The target is a DUF6665 family protein from Pelagibacterium.

Target sequence: MTLRDSLDLIKAVNPEGGQAVLEHEILAERASSLNAAEARVQKTMAALHAENGDRPTLLADAREAVWAYFVQRELVGFRRHQDVIAAFNIPREVLNGLGMVRR

Starting binder sequence: SKKEHAKLLKEIRQAGEKLLKMKDPKELAILSSILLLSMMKAAEEISDAIDAETDPEKKAALEQFLKDVHAVYADLKVKLTKRIADAQ

Every structure here is a prediction, and every judgment about binding is computed from those structures rather than measured.

## Variant 1: Ser33→Leu + Glu44→His

Both positions lie on the binder's helix 2. Ser33 touches target Ala28, while Glu44 rests against target Phe78, hydrogen-bonds to the backbone of target Arg79 and Arg80, and forms a salt bridge with that Arg79.

In the prediction, the pair seems to hurt binding badly. The binder shifts, Leu33 meets target Gln72 and Leu75, and His44 finds no stable partner. Losing the glutamate's hold on the target loop is a plausible cause, but the two mutations cannot be separated here.

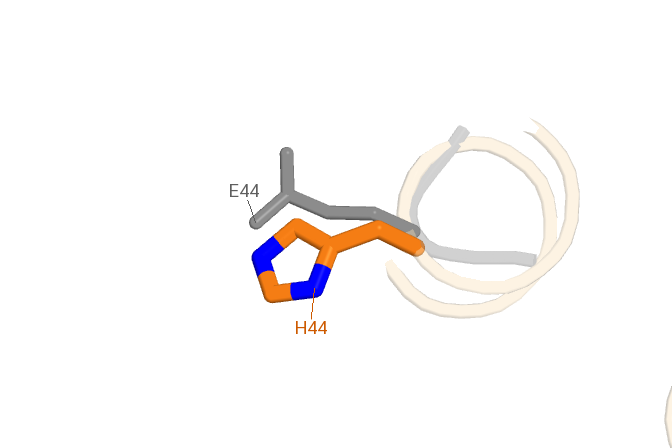
Glu44→His, with the old binder laid onto the new pose and no target residue near enough to draw; close-ups show old side chains in gray, new ones in orange and target residues in blue. Only one of the repeated predictions is pictured each time, with dashes for its possible hydrogen bonds; a bond that most other predictions lack is treated as absent in the text.

## Variant 2: Met39→Arg

Met39, on helix 2, only grazes target Leu3.

The computed verdict is strongly detrimental. Arg39 forms a salt bridge with target Glu38, but binder Leu37 leaves target Phe78, and the hydrogen bonds from binder Ser38 and Lys41 disappear. The new ion pair probably costs the helix its proper seating.

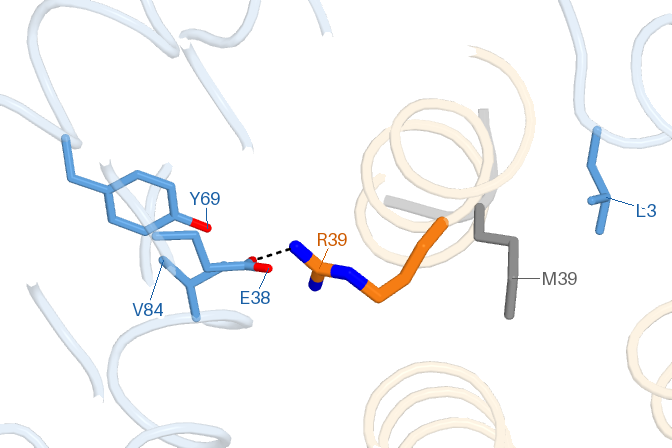
Met39→Arg with target Leu3, Glu38, Tyr69 and Val84.

## Variant 3: Lys18→Glu + Ser47→Thr

Lys18, on helix 1, hydrogen-bonds to the backbone of target Ile10, Lys11 and Val13 and lies against target Ile10 and Pro15. Ser47, on helix 2, brushes target Arg80.

Predicted affinity stays about flat, and the running best remains the starting design. Glu18 cannot donate the lysine's hydrogen bonds and hardly reaches target Ile10, while Thr47 remains marginal. Some nearby loop contacts also go, suggesting that this edge of the interface contributes little.

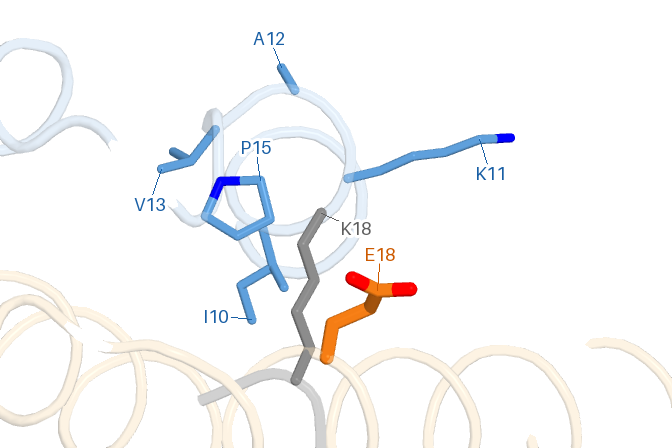
Lys18→Glu with target Ile10, Lys11, Ala12, Val13 and Pro15.

## Variant 4: Leu37→Ala

Leu37 projects from the middle of helix 2 toward target Leu27, Ala31 and Phe78.

This mutation sharply lowers predicted affinity. Ala37 keeps only a faint contact with target Ala31, and binder Ile34 loses target Leu27. A methyl group is probably too small to fill this hydrophobic patch.

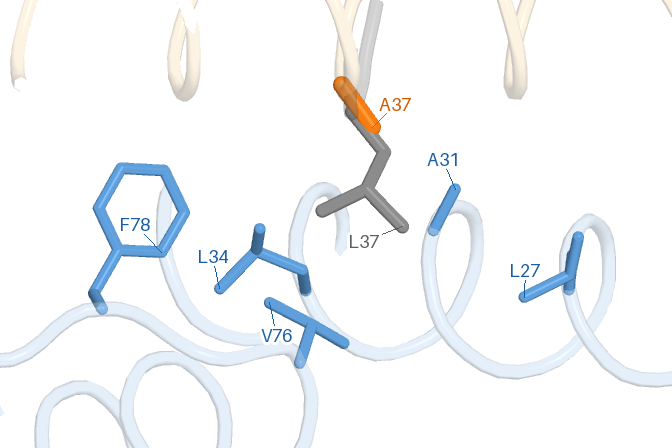
Leu37→Ala with target Leu27, Ala31, Leu34, Val76 and Phe78.

## Variant 5: Glu44→Gln

Glu44 engages the target's Phe78–Arg80 loop through packing, backbone hydrogen bonds and a salt bridge.

The mutation seems to hurt binding in the model. Gln44 still touches target Phe78 but loses the polar contacts. Since the two side chains are almost the same size, the carboxylate appears to matter: it accepts hydrogen bonds through both oxygens and complements the neighboring arginines.

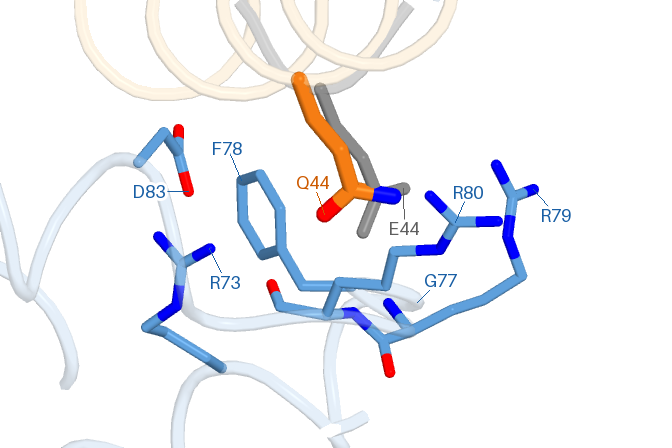
Glu44→Gln with target Arg73, Gly77, Phe78, Arg79, Arg80 and Asp83.

## Variant 6: Ile30→Gln

Ile30, early in helix 2, sits against target Val21, His24, Glu25 and Ala28.

The computed verdict is inconsequential, so Ile30 stays. Gln30 retains target Val21 and Ala28, with some reshuffling of neighboring contacts. The site is partly polar, which may explain its tolerance of an amide.

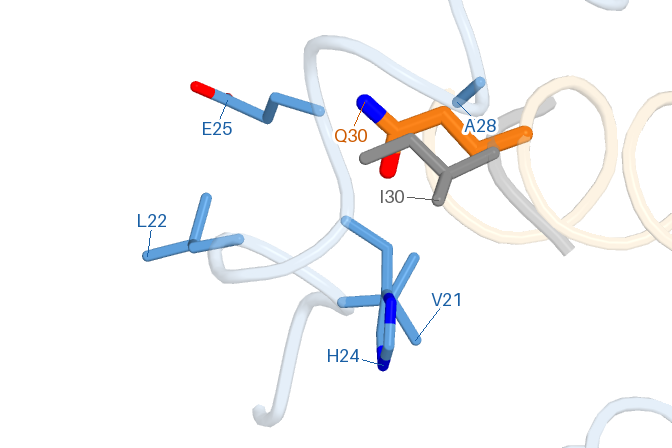
Ile30→Gln with target Val21, Leu22, His24, Glu25 and Ala28.

## Variant 7: Ser38→Thr

Ser38, midway along helix 2, touches target Leu3 and hydrogen-bonds to target Ser6.

Predicted affinity goes up, and this variant becomes the running best. Thr38 keeps the hydrogen bond and now nestles against target Met1, Thr2, Leu3 and Ser6. The added methyl group likely fills space at the target's N-terminus while the hydroxyl keeps its role.

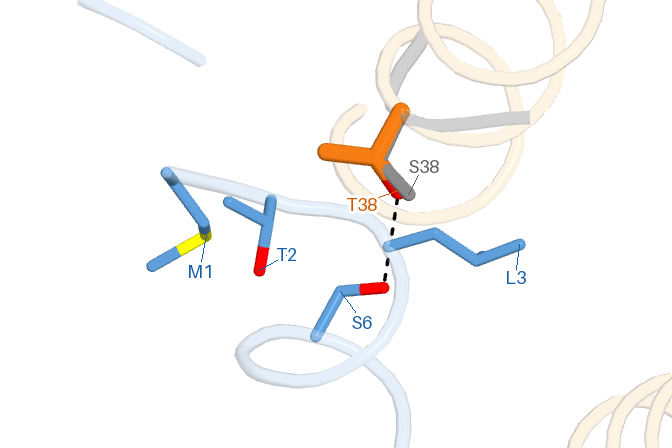
Ser38→Thr with target Met1, Thr2, Leu3 and Ser6.

## Variant 8: Lys41→Arg

Lys41, on helix 2, lies along target Phe78 and hydrogen-bonds to the backbone of target Val76.

The mutation leaves predicted affinity essentially unchanged and is not kept. Arg41 still covers target Phe78 but bonds to the backbone of target Met1 instead. Either long, basic side chain apparently serves, with one backbone partner traded for another.

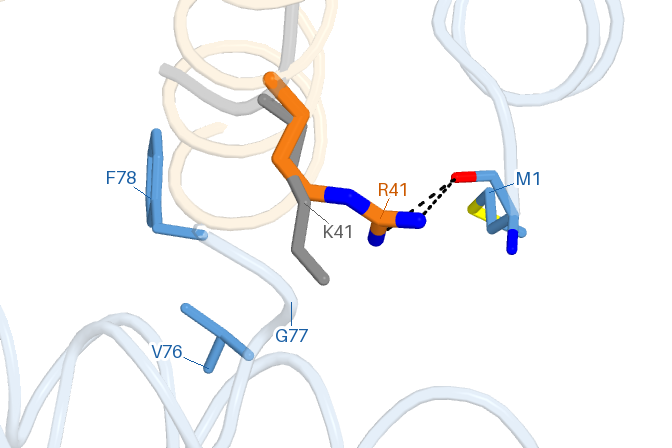
Lys41→Arg with target Met1, Val76, Gly77 and Phe78.

## Variant 9: Ser33→Tyr

In the running best, the small Ser33 reaches only target Ala28.

The mutation seems to help binding in the model, and it joins Thr38 in the running best. Tyr33 extends along the target helix to Ala31, Ser32 and Asn35, and binder Lys77 gains a hydrogen bond to target Gln42. The ring probably covers surface that serine leaves open. Bulk alone at this position is therefore an unlikely explanation for variant 1.

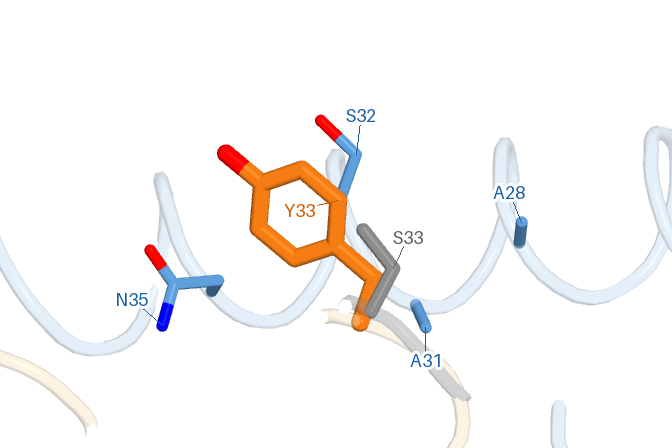
Ser33→Tyr with target Ala28, Ala31, Ser32 and Asn35.

## Variant 10: Ile30→Phe + Glu44→Asp

Ile30 contacts target Val21, His24, Glu25 and Ala28, and Glu44 holds the target's Phe78–Arg80 loop.

The computed verdict is heavily detrimental. Phe30 lies against target Leu27 and Ala28, while Asp44 loses the loop and only skims target Asp83. Aspartate keeps the charge but is one methylene shorter, so reach may matter too, although the bulky Phe30 could share the blame.

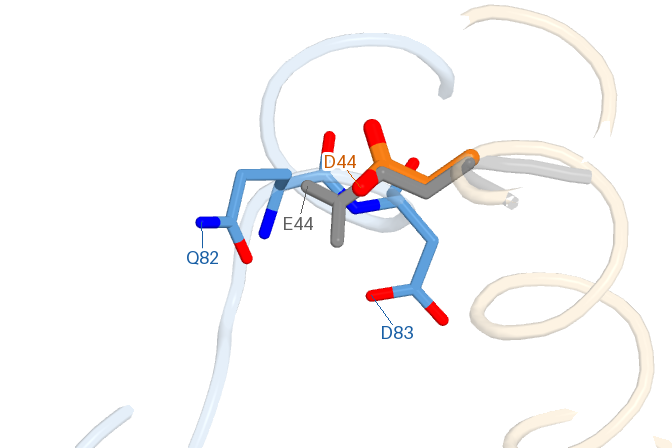
Glu44→Asp, with the old binder laid onto the new pose, beside target Gln82 and Asp83.

## Variant 11: Tyr73→Lys + Lys77→Ser

Both residues lie on helix 3 and touch target Glu38, Tyr73 with a hydrogen bond and Lys77 with a salt bridge. Lys77 also hydrogen-bonds to target Gln42.

Predicted affinity rises, and both mutations enter the running best. Lys73 takes over the salt bridge, Ser77 hydrogen-bonds to target Asn35, and binder His70 comes to rest against target Asp83. Helix 3 may sit more comfortably this way, though neither mutation can be credited alone.

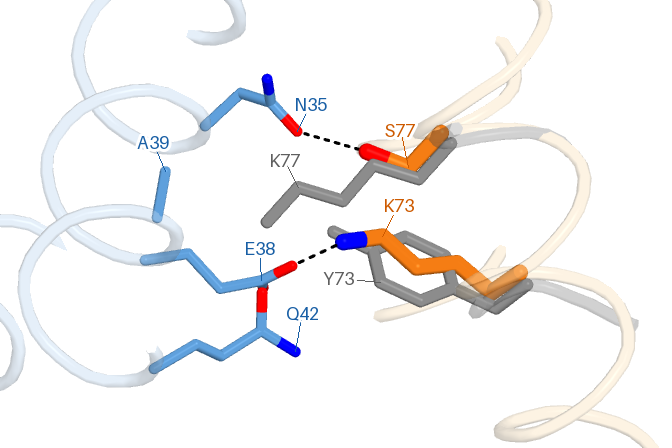
Tyr73→Lys + Lys77→Ser with target Asn35, Glu38, Ala39 and Gln42.

## Variant 12: Glu44→Lys

In the current running best, Glu44 touches target Phe78 and hydrogen-bonds to the backbone of target Arg79 and Arg80.

This charge reversal greatly lowers predicted affinity. Lys44 still meets target Phe78, but it loses the hydrogen bonds and brings a positive charge close to target Arg80. Binder Asp48 also loses its salt bridge to target Arg79. Repulsion probably compounds the loss of the carboxylate already seen with glutamine.

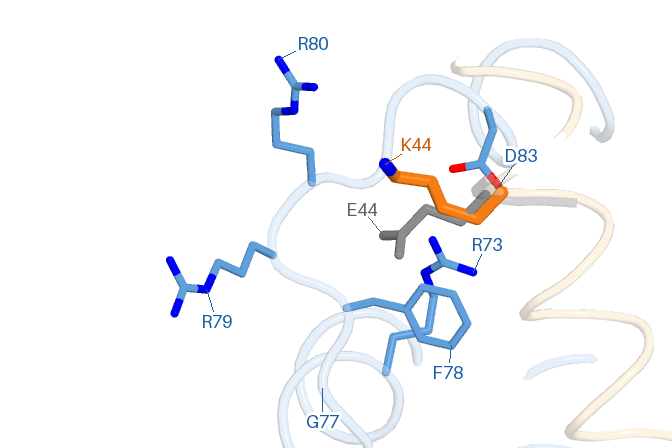
Glu44→Lys with target Arg73, Gly77, Phe78, Arg79, Arg80 and Asp83.

## Variant 13: Met22→Leu + Glu27→Ser

Met22, in the loop after helix 1, touches target Val13. Glu27, on helix 2, lies against target Gly17, Gln19 and Val21 and hydrogen-bonds to the backbone of target Gly18 and Gln19.

The pair seems not to matter for predicted binding and is not carried forward. Leu22 touches target Val13 and Pro15, Ser27 keeps only the bond to target Gly18, and binder Asp24 picks up target Gly17. Small gains and losses along this target loop may cancel.

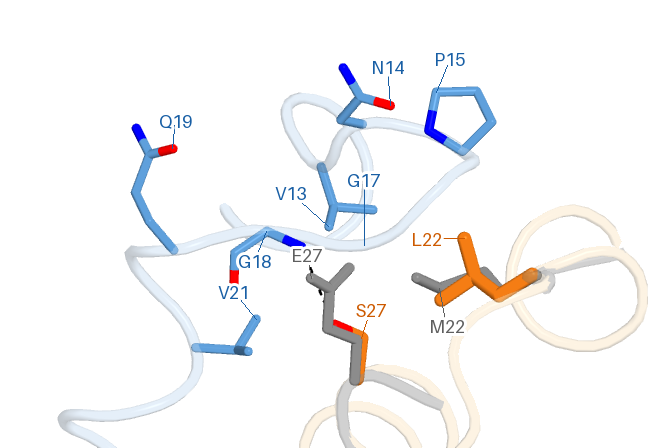
Met22→Leu + Glu27→Ser with target Val13, Asn14, Pro15, Gly17, Gly18, Gln19 and Val21.

## Variant 14: Leu31→Asn

Leu31, on helix 2, sits among target Leu9, Ile10, Val13 and Val21.

The computed verdict is severely detrimental. Asn31 retains only target Val13, and helix 1 loses contacts with target Leu3, Arg4 and Ile10. Unlike the partly polar site around binder position 30, this pocket is hydrophobic, and it likely offers a short amide nothing in return for shedding water.

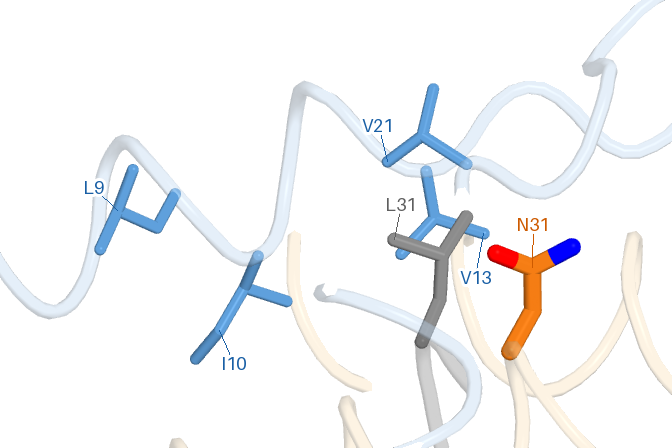
Leu31→Asn with target Leu9, Ile10, Val13 and Val21.

## Variant 15: Lys23→Ser + Lys73→His

Lys23, in the binder's first loop, touches target Glu16 and makes a main-chain hydrogen bond with target Pro15. Lys73 forms the salt bridge with target Glu38.

Predicted affinity holds roughly level, and both lysines stay. Ser23 preserves the main-chain bond, which needs no particular side chain, while His73 scarcely contacts target Glu38. The salt bridge thus looks dispensable, cautioning against treating it as the source of the gain in variant 11.

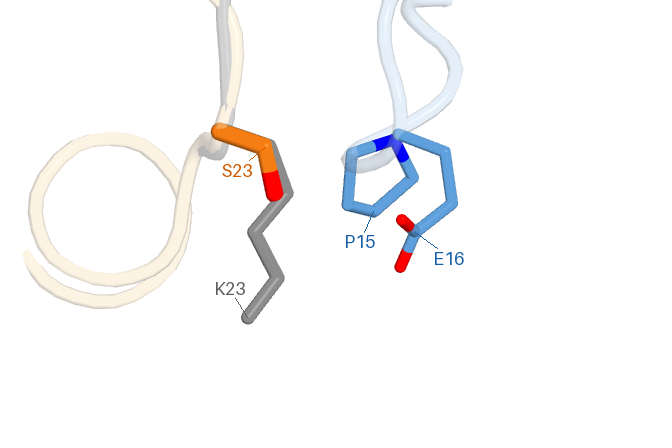
Lys23→Ser with target Pro15 and Glu16.

## Variant 16: Ile34→Leu

Ile34, on helix 2, contacts target Met1, His24 and Ala28.

The mutation keeps predicted affinity about the same and is not adopted. Leu34 touches target His24, Leu27 and Ala28, and a hydrogen bond involving the backbone links it to target Ser6. The site appears to accept either shape of aliphatic side chain.

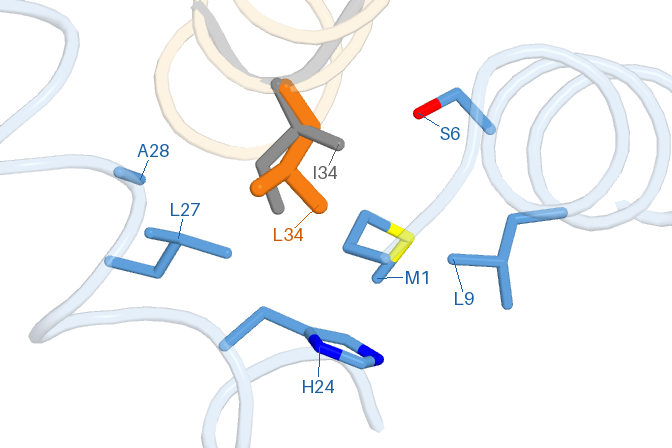
Ile34→Leu with target Met1, Ser6, Leu9, His24, Leu27 and Ala28.

## The final design and what the target favors

The best design overall is variant 11, which carries Ser33→Tyr + Ser38→Thr + Tyr73→Lys + Lys77→Ser. It is predicted to bind far better than the starting design, and its interface is modelled with confidence.

Final binder sequence: SKKEHAKLLKEIRQAGEKLLKMKDPKELAILSYILLLTMMKAAEEISDAIDAETDPEKKAALEQFLKDVHAVKADLSVKLTKRIADAQ

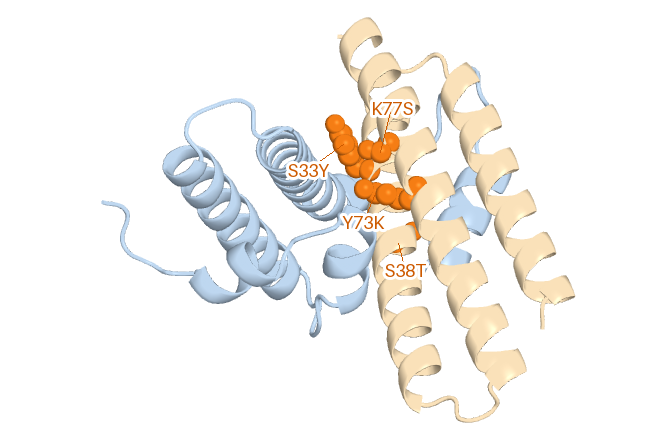
The final complex, with the target in pale blue, the binder in pale orange and the side chains that differ from the start as orange spheres.

The predictions favor an interface carried by the binder's helix 2. Positions 31 and 37 call for substantial hydrophobic side chains such as leucine, the first for the pocket around target Leu9 and Ile10, the second for the patch between target Leu27 and Phe78. Position 44 favors glutamate, apparently for a carboxylate that can reach the backbone of target Arg79 and Arg80. Every variant that replaces it fares worse.

Around these anchors, the models reward fuller coverage: threonine at 38 adds packing while keeping the bond to target Ser6, and tyrosine at 33 spreads along the target helix. On helix 3, Lys73 and Ser77 are favored as a pair, facing target Glu38 and Asn35. There is more latitude at binder positions 30, 34 and 41, which accept glutamine, leucine and arginine respectively, and along the edge facing the target's Val13–Val21 loop.

The predictions argue against putting a small polar residue at 31, trimming 37 to alanine, neutralizing or reversing the charge at 44, and placing arginine at 39, where a new salt bridge comes at the expense of established contacts.